Nanobody substitutions at the strand face of a Bacillaceae HPr protein

The surface covered by the binder is a set of strands and adjoining loops on an HPr family phosphocarrier protein from Bacillaceae. It combines exposed hydrophobic side chains with acidic and basic ones. The binder is a nanobody (VHH) of 115 residues, and numbering runs sequentially along each chain. All structures and binding effects described here are computed, and none has been measured.

Target sequence: MLKKQFKIITHTGFAVPATMLVMNTSMAKSRMILEYRDDFIELKNSPKTVMDIMLLNIRPGDYFNIKADGIDEHEALQSIANSLSNLGLECLE

Starting design: QLQLVESGGGLVQAGGSMRLSCAASRNIRYDIMGWHRQAPGKQRELVAKIWLDVTSYADSVKGRFTISRDNTKNTVYLQMNSLKVEDTAVYYCAAEPAGTFIEYWGQGTQVTVSS

Here is the predicted structure of the unmutated complex.
């Protein structure tokens, strides 16, 4: 299992980041979750998953983790980091 | 093709403790495992869930309940401390295999907390 942590810099909300996270799941063999505070959500390619992420109410300046476990876990996390880099999120390495 | 069997429920006084067990018919290391409960006249609610080393709890049970598992026994536990009358419910074990929308449920075990 691998983990990457992200910091929210933007003030424009989380709908586009949430959608990009969910879309990345279709290309991965690894199981992936978003961890925020005391909760976690499995990243499935579904509108429900986007809604669940939005309900976490992640705010500017907050941190969240993406954890992946599977044969392609490195590639899956790198793809997520690349997809989010243009959306005002900082990946902490 | 996944069977879940809950045990450990019963009657307990308020302030007491109880441990629920959920035995799975196969290895559950990579499944999201959870406990739900349904009180009379209420909707079923999530109590706790676990994946690998990641846990989550409903606000009403944080600090009182602990979910854990033993992969060598294919078993998930719910340790319930400082029990309250409002914790009275049927408790269900649930499993969700990796990358699926399929949920497997146990038959439930009654927990009754008396004042």
């Amino acid at each position: 299992m691998l983990k990457k942590q992200f910091k929210i810099i933007t003030h424009t909300g989380f709908a586009v980041p949430a959608t990009m996270l969910v879309m990345n799941t279709s290309m991965a063999k690894s199981r992936m979750i978003l961890e925020y505070r005391d909760d976690f959500i499995e990243l499935k390619n579904s509108p429900k998953t986007v809604m669940d992420i939005m309900l976490l109410n992640i705010r500017p300046g907050d941190y969240f983790n993406i954890k992946a476990d599977g044969i392609d876990e490195h590639e899956a996390l790198q793809s997520i980091a690349n997809s989010l880099s243009n959306l005002g999120l900082e990946c902490l390495e | 093709q996944l069977q879940l069997v809950e045990s450990g429920g019963g009657l307990v006084q308020a302030g007491g403790s109880m441990r629920l067990s959920c035995a799975a018919s196969r290895n559950i290391r990579y499944d999201i495992m959870g406990w739900h409960r349904q009180a009379p006249g209420k909707q079923r609610e999530l109590v706790a869930k676990i994946w690998l080393d990641v846990t989550s709890y409903a606000d009403s049970v944080k600090g009182r309940f602990t979910i854990s598992r033993d992969n060598t026994k294919n078993t998930v536990y719910l340790q319930m401390n400082s029990l309250k009358v409002e914790d009275t419910a049927v408790y269900y074990c649930a499993a969700e295999p990796a990358g699926t929308f399929i949920e497997y449920w146990g038959q439930g075990t009654q927990v009754t907390v008396s004042s």

In the starting model, the binder's CDR2 lies across the strands, with K49, W51, V54 and S56 all touching target F40, L52 beside target M1 and D69, and D53 paired with target K67. CDR1 and CDR3 approach target R31, and CDR3 also reaches target K44. Each round modifies the best design so far and is compared with it.

Round 1 makes the CDR2 substitution V54A, which looks like an improvement in predicted binding. Valine rests against target E35, F40 and K67, whereas alanine touches only F40. Elsewhere, binder P97 gains a backbone hydrogen bond to target R31, and binder W51 loses contact with target M1. The branched valine may crowd this spot, so that trimming it lets the binder settle differently. V54A is carried forward.

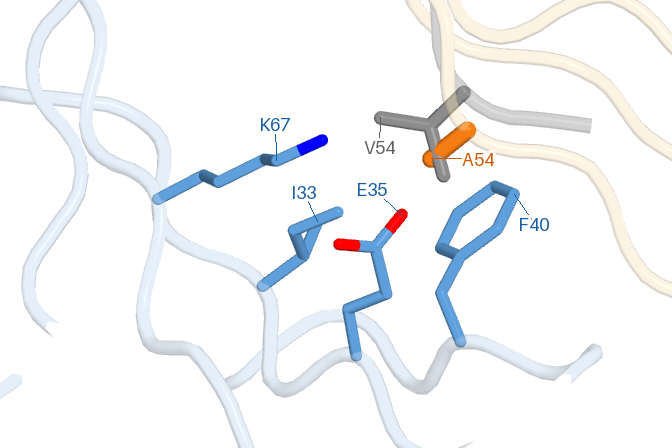
V54A is shown with target I33, E35, F40 and K67, with the old side chain in gray, the new one in orange and target residues in blue. The close-ups each come from a single predicted structure, whose polar contacts are dashed; the text follows the consensus of the predictions, so the two can differ.

Round 2 introduces L52Y, also in CDR2, and the bottom line is greatly improved predicted binding. Tyrosine keeps the contacts that leucine makes with target M1 and D69 and adds a hydrogen bond to D69. A ring tipped with a hydroxyl plausibly suits this pair, offering a nonpolar face to the methionine and a donor to the aspartate. L52Y joins V54A in the best design so far.

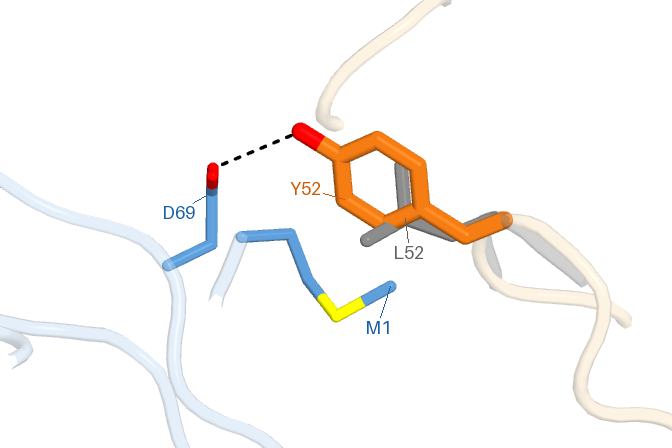
L52Y is shown beside target M1 and D69.

Round 3 tests A54Y, which, per the model, probably impairs recognition of the target severely. Alanine sits against target F40, but the tyrosine variant cannot be placed reliably on the target. A likely reason is that there is too little room here for an aromatic ring. Alanine stays.

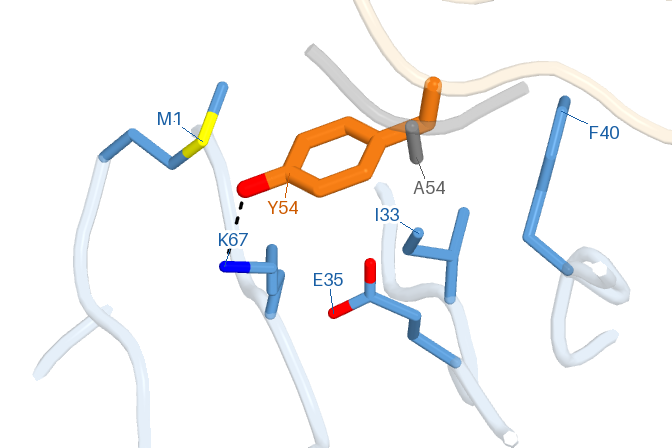
A54Y is shown with target M1, I33, E35, F40 and K67.

Round 4 combines S56P in CDR2 with P97D in CDR3, and the predicted outcome is a strongly destabilized complex. Beforehand, binder S56 hydrogen-bonds to target D39 and lies against D39 and F40, while the backbone of binder P97 bonds to target R31. The variant has no dependable binding geometry. Proline at 56 removes a hydroxyl and constrains the backbone, and aspartate at 97 may loosen CDR3, but their effects cannot be separated. Neither is kept.

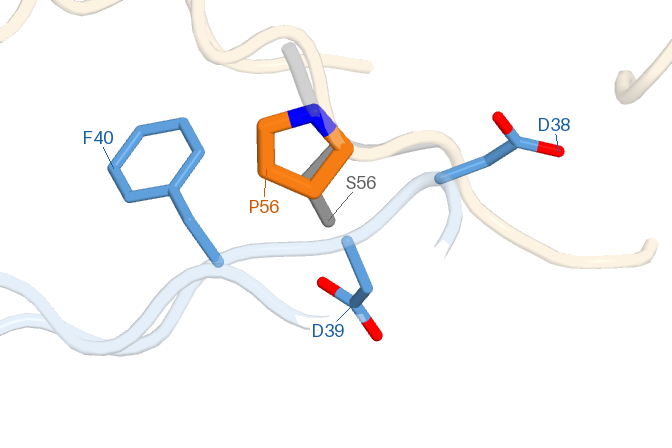
S56P is overlaid on the earlier design's pose near target D38, D39 and F40.

In round 5, the Y52V mutant looks like a step backward in predicted binding. Valine still touches target M1 but gives up both the packing and the hydrogen bond with target D69, presumably because it is too short. Binder Y30 comes into contact with D69, apparently without making up the loss. Tyrosine is retained.

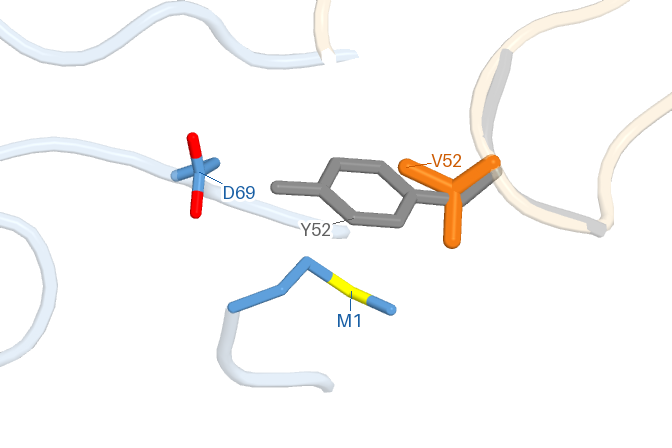
Y52V is shown beside target M1 and D69.

Round 6 places I32K in CDR1, and the net result is much poorer predicted binding. Isoleucine fits among target R31, F40 and E42, and with lysine the model finds no convincing arrangement. Although lysine might pair with E42, it would also put a positive charge beside R31 and against the nonpolar ring of F40, which may be the greater cost. The substitution is dropped.

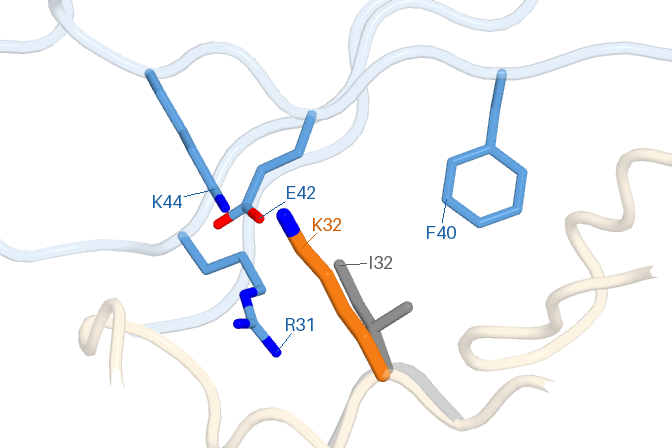
I32K is overlaid on the earlier design's pose among target R31, F40, E42 and K44.

Round 7 tries Y52K, which the model suggests impairs recognition of the target. Lysine keeps contact with target M1 and D69 and replaces the hydrogen bond to D69 with a salt bridge, so the contacts alone do not explain the decline. An exposed charge pair on a flexible chain may be worth less than a rigid ring with a well-placed hydroxyl. Y52 stays.

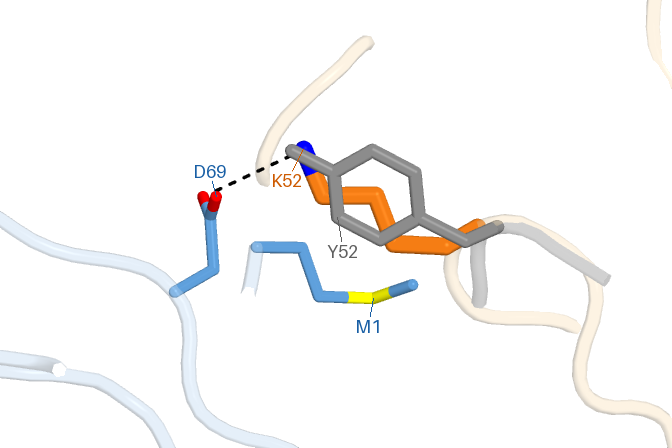
Y52K is shown beside target M1 and D69.

Round 8 makes Y52S, with a greatly destabilized complex as the computed outcome. Where tyrosine spans target M1 and D69, the serine variant yields no trustworthy placement. A hydroxyl alone seems insufficient without the ring that carries it outward and supplies a packing surface. Serine is not adopted.

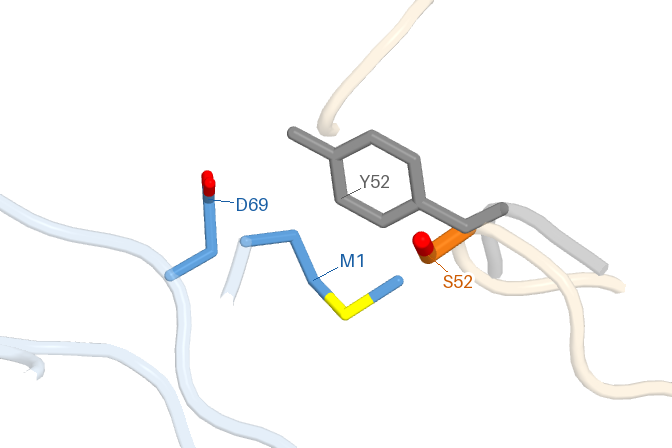
Y52S is overlaid on the earlier design's pose beside target M1 and D69.

Round 9 pairs Y30D in CDR1 with A98S in CDR3, and the double mutant looks like an improvement in the prediction. Binder position 30 keeps its backbone hydrogen bond to target R31, and position 98 only grazes R31 before and after. The new aspartate also lies near target D69, a pairing of like charges that would ordinarily be unfavorable. These contacts do not account for the gain, and neither substitution can be credited alone. Both are carried forward with V54A and L52Y.

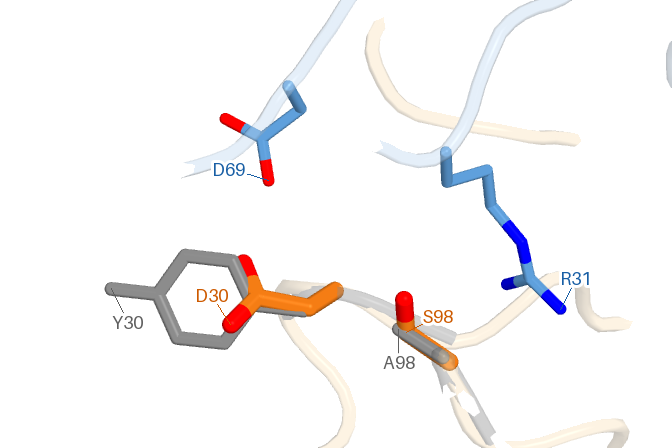
Y30D and A98S are shown with target R31 and D69.

Round 10 combines W51Q in CDR2 with P97W, and the bottom line is far poorer predicted binding. Binder W51 covers a broad patch formed by target M1, R31, I33, F40, K67, A68 and D69, and binder P97 makes its backbone bond to R31. The variant cannot be positioned with confidence. Glutamine lacks the wide nonpolar face of tryptophan, while a bulky residue at 97 could reshape CDR3, and either may contribute. Both are discarded.

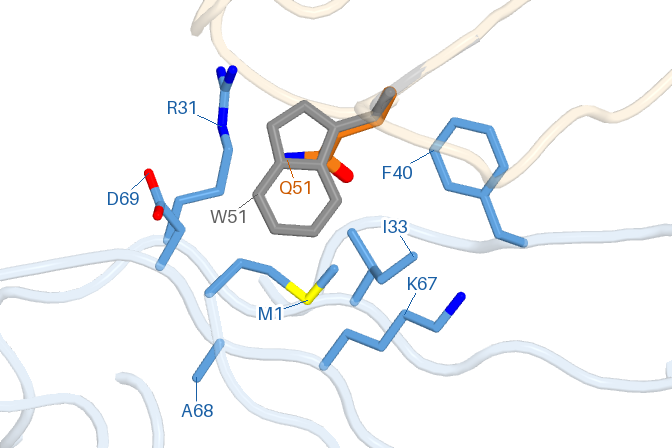
W51Q is overlaid on the earlier design's pose, with target residues including R31, I33 and F40.

Round 11 introduces W51E and S98W, which together, per the model, probably impair recognition severely. The broad packing of binder W51 and the glancing contact of S98 with target R31 give way to an unresolved binding mode. Glutamate would bring a charge onto target I33 and F40, and tryptophan adds bulk near R31, though this round cannot apportion the loss. Neither is retained.

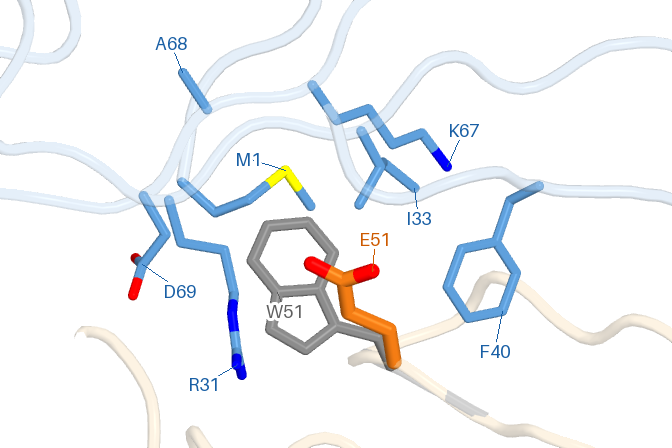
W51E is overlaid on the earlier design's pose, with target residues including I33, F40 and D69.

Round 12 restores the starting residue with A54V, and the predicted outcome is a much less stable complex. Valine again reaches target E35 and K67 as well as F40. Neighboring binder D53 loses its salt bridge to K67, along with its proximity to the like-charged E35. Extra bulk may therefore shift this part of CDR2. The starting design holds that salt bridge even with valine, so the effect appears to depend on the surrounding sequence. A54 stays.

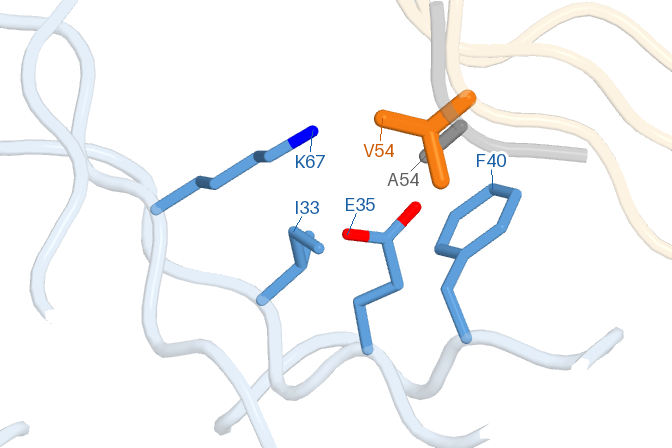
A54V is shown with target I33, E35, F40 and K67.

In round 13, the mutant carrying Y52R and S56K looks like a step backward in computed binding. Arginine keeps contact with target M1 and forms a salt bridge to target D69 but no longer packs against it. Lysine remains against target D39 and F40 and exchanges the serine's hydrogen bond to D39 for a salt bridge. Binder S98 and F101 gain packing on target R31 and K44, respectively, while binder W51 loses target K67. As in round 7, complementary charge seems not to repay what is given up, although the share of each substitution is unknown. The pair is dropped.

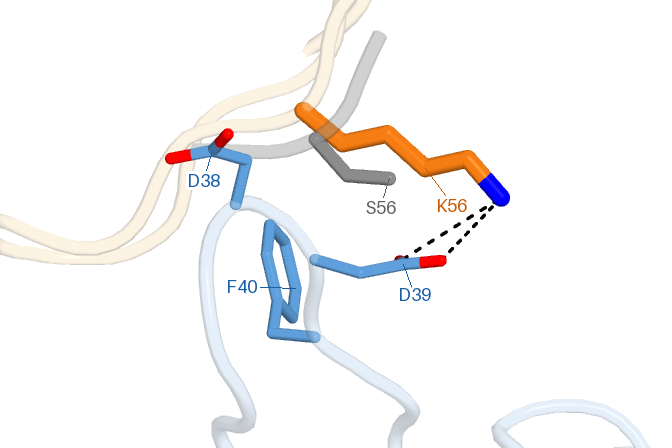
S56K is shown with target D38, D39 and F40.

Round 14 tests W51Y, and the net result is much poorer predicted binding. Tyrosine still meets target M1, R31, I33 and F40 but falls short of K67, A68 and D69, and binder Y52 also loses its packing on D69. Aromatic character alone appears inadequate, with the larger double ring needed to span the patch and perhaps to position its neighbor. Tryptophan is retained.

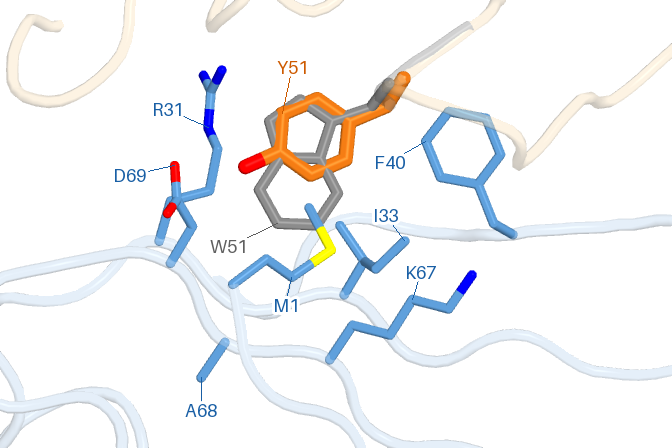
W51Y is shown with target M1, R31, I33, F40, K67, A68 and D69.

Round 15 makes I32V, which according to the model probably impairs recognition of the target. Valine keeps contact with target R31 but no longer reaches F40 or E42, and binder W51 parts from target M1. The side chain is shorter by just one carbon, which suggests that reach matters here as well as hydrophobicity. Isoleucine stays.

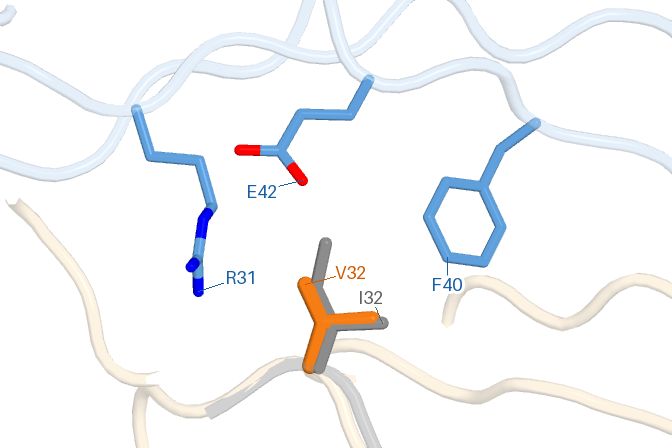
I32V is shown among target R31, F40 and E42.

Round 16 combines W51E with P97E, and the modelled outcome is a strongly destabilized complex. The substitutions remove the tryptophan lying across the strands and the proline whose backbone bonds to target R31, and no reliable complex emerges. Added negative charge may be poorly tolerated on a face already rich in acidic residues, but the pair does not isolate either change. Neither is kept.

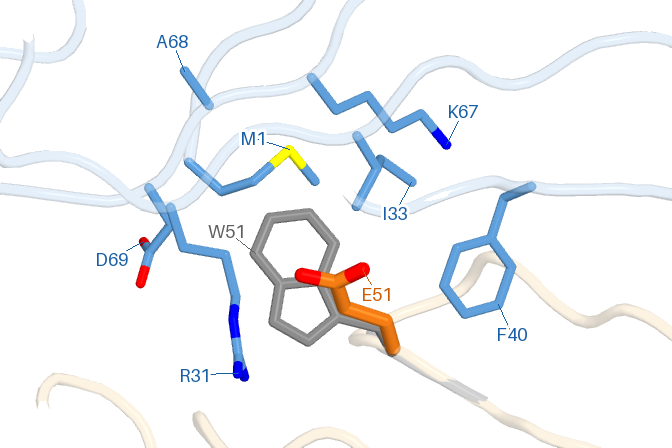
W51E is overlaid on the earlier design's pose, with target residues including R31, F40 and K67.

In round 17, the A54L mutant looks like a setback for predicted binding. Leucine adds contact with target E35 to the existing one with F40. Meanwhile, binder Y52 stops packing on target D69, and binder D53 is no longer close to E35. Together with the valine and tyrosine variants, this suggests that larger side chains at 54 disturb their CDR2 neighbors. Alanine is retained.

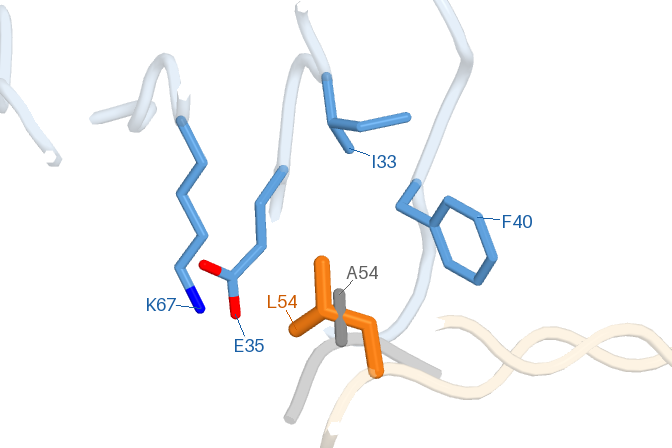
A54L is shown with target I33, E35, F40 and K67.

Round 18 pairs I32Y with P97D, and the bottom line is far weaker predicted binding. Tyrosine touches target R31, F40 and E42 as isoleucine does, but aspartate at 97 loses the backbone hydrogen bond to R31 and only brushes it. Binder D30 and E96 also lose their backbone bonds to R31, and binder W51 loses target M1, while binder F101 gains contact with R31. Disruption of the bonds around this arginine is a plausible cause, and either substitution could set it off. Both are discarded.

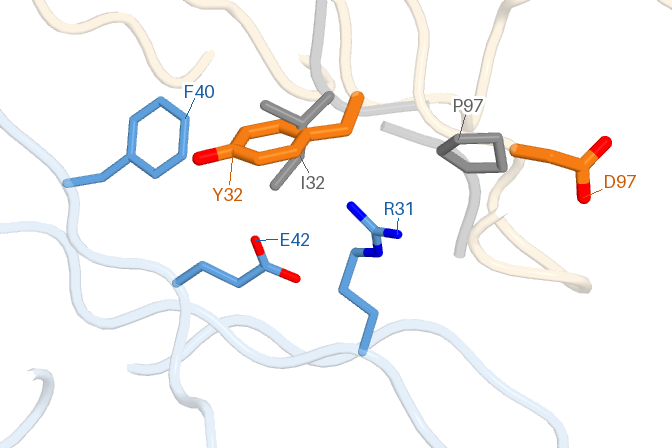
I32Y and P97D are shown with target R31, F40 and E42.

Round 19 tests W51E alone, which, per the model, probably impairs recognition severely. With the tryptophan's packing across target I33, F40 and their neighbors removed, no credible bound arrangement is found. A smaller, charged side chain near target D69 is presumably a poor match for this patch. W51E is thus sufficient for a large predicted loss, which leaves the effects of its partners in rounds 11 and 16 unknown. W51 stays.

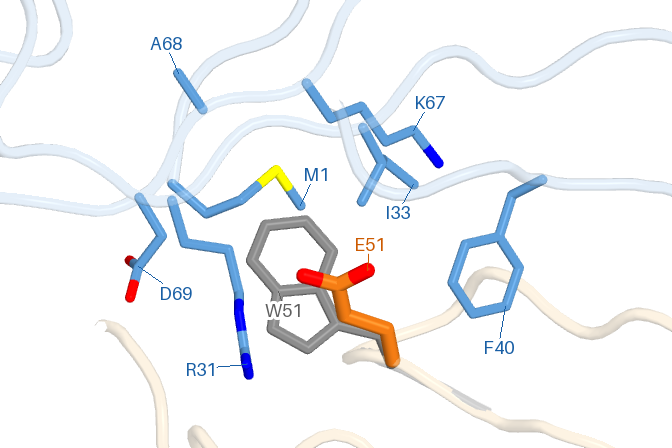
W51E is overlaid on the earlier design's pose, with target residues including M1, I33, F40 and D69.

The best design overall is the one from round 9, carrying Y30D, L52Y, V54A and A98S. Its predicted binding is far better than that of the starting design, and its interface is modelled with confidence.

Final design: QLQLVESGGGLVQAGGSMRLSCAASRNIRDDIMGWHRQAPGKQRELVAKIWYDATSYADSVKGRFTISRDNTKNTVYLQMNSLKVEDTAVYYCAAEPSGTFIEYWGQGTQVTVSS

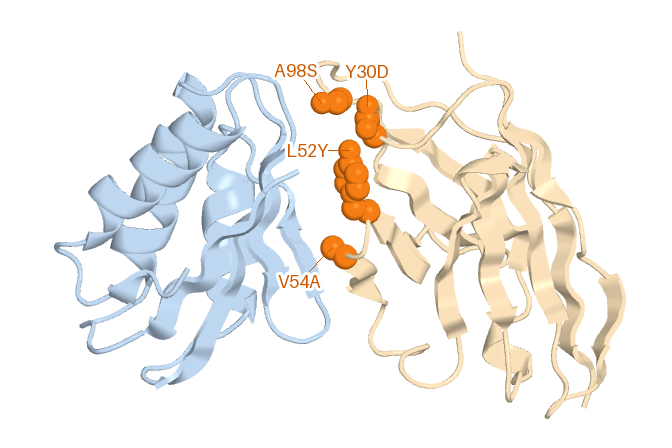
The whole final complex is shown with the target in pale blue, the binder in pale orange and the side chains that differ from the start as orange spheres.

On this target, the predictions favor a closely fitted CDR2. Binder position 51 is best served by tryptophan, which spans target I33, F40 and their surroundings. Position 52 favors tyrosine, which both packs against target M1 and D69 and hydrogen-bonds to D69. Position 54 favors a small alanine against target F40, and in CDR1, position 32 favors isoleucine, nonpolar and long enough to reach target F40 and E42.

Polar contacts surround this core. Binder D30, E96 and P97 make backbone hydrogen bonds to target R31, and E96 forms salt bridges with target R31 and K44. Binder K49 bonds to the backbone of target F40, binder D53 pairs with target K67, and binder S56 bonds to target D39. Their individual worth is less certain, because positions 49, 53 and 96 are never varied, and 30, 56, 97 and 98 change only in pairs.

The predictions argue against shrinking or charging the aromatic residues at binder positions 51 and 52, enlarging 54, shortening or charging 32, and disturbing the backbone bonds to target R31. Across the variants tested, they favor side chains of fitting size and shape over new salt bridges to the target's acidic residues.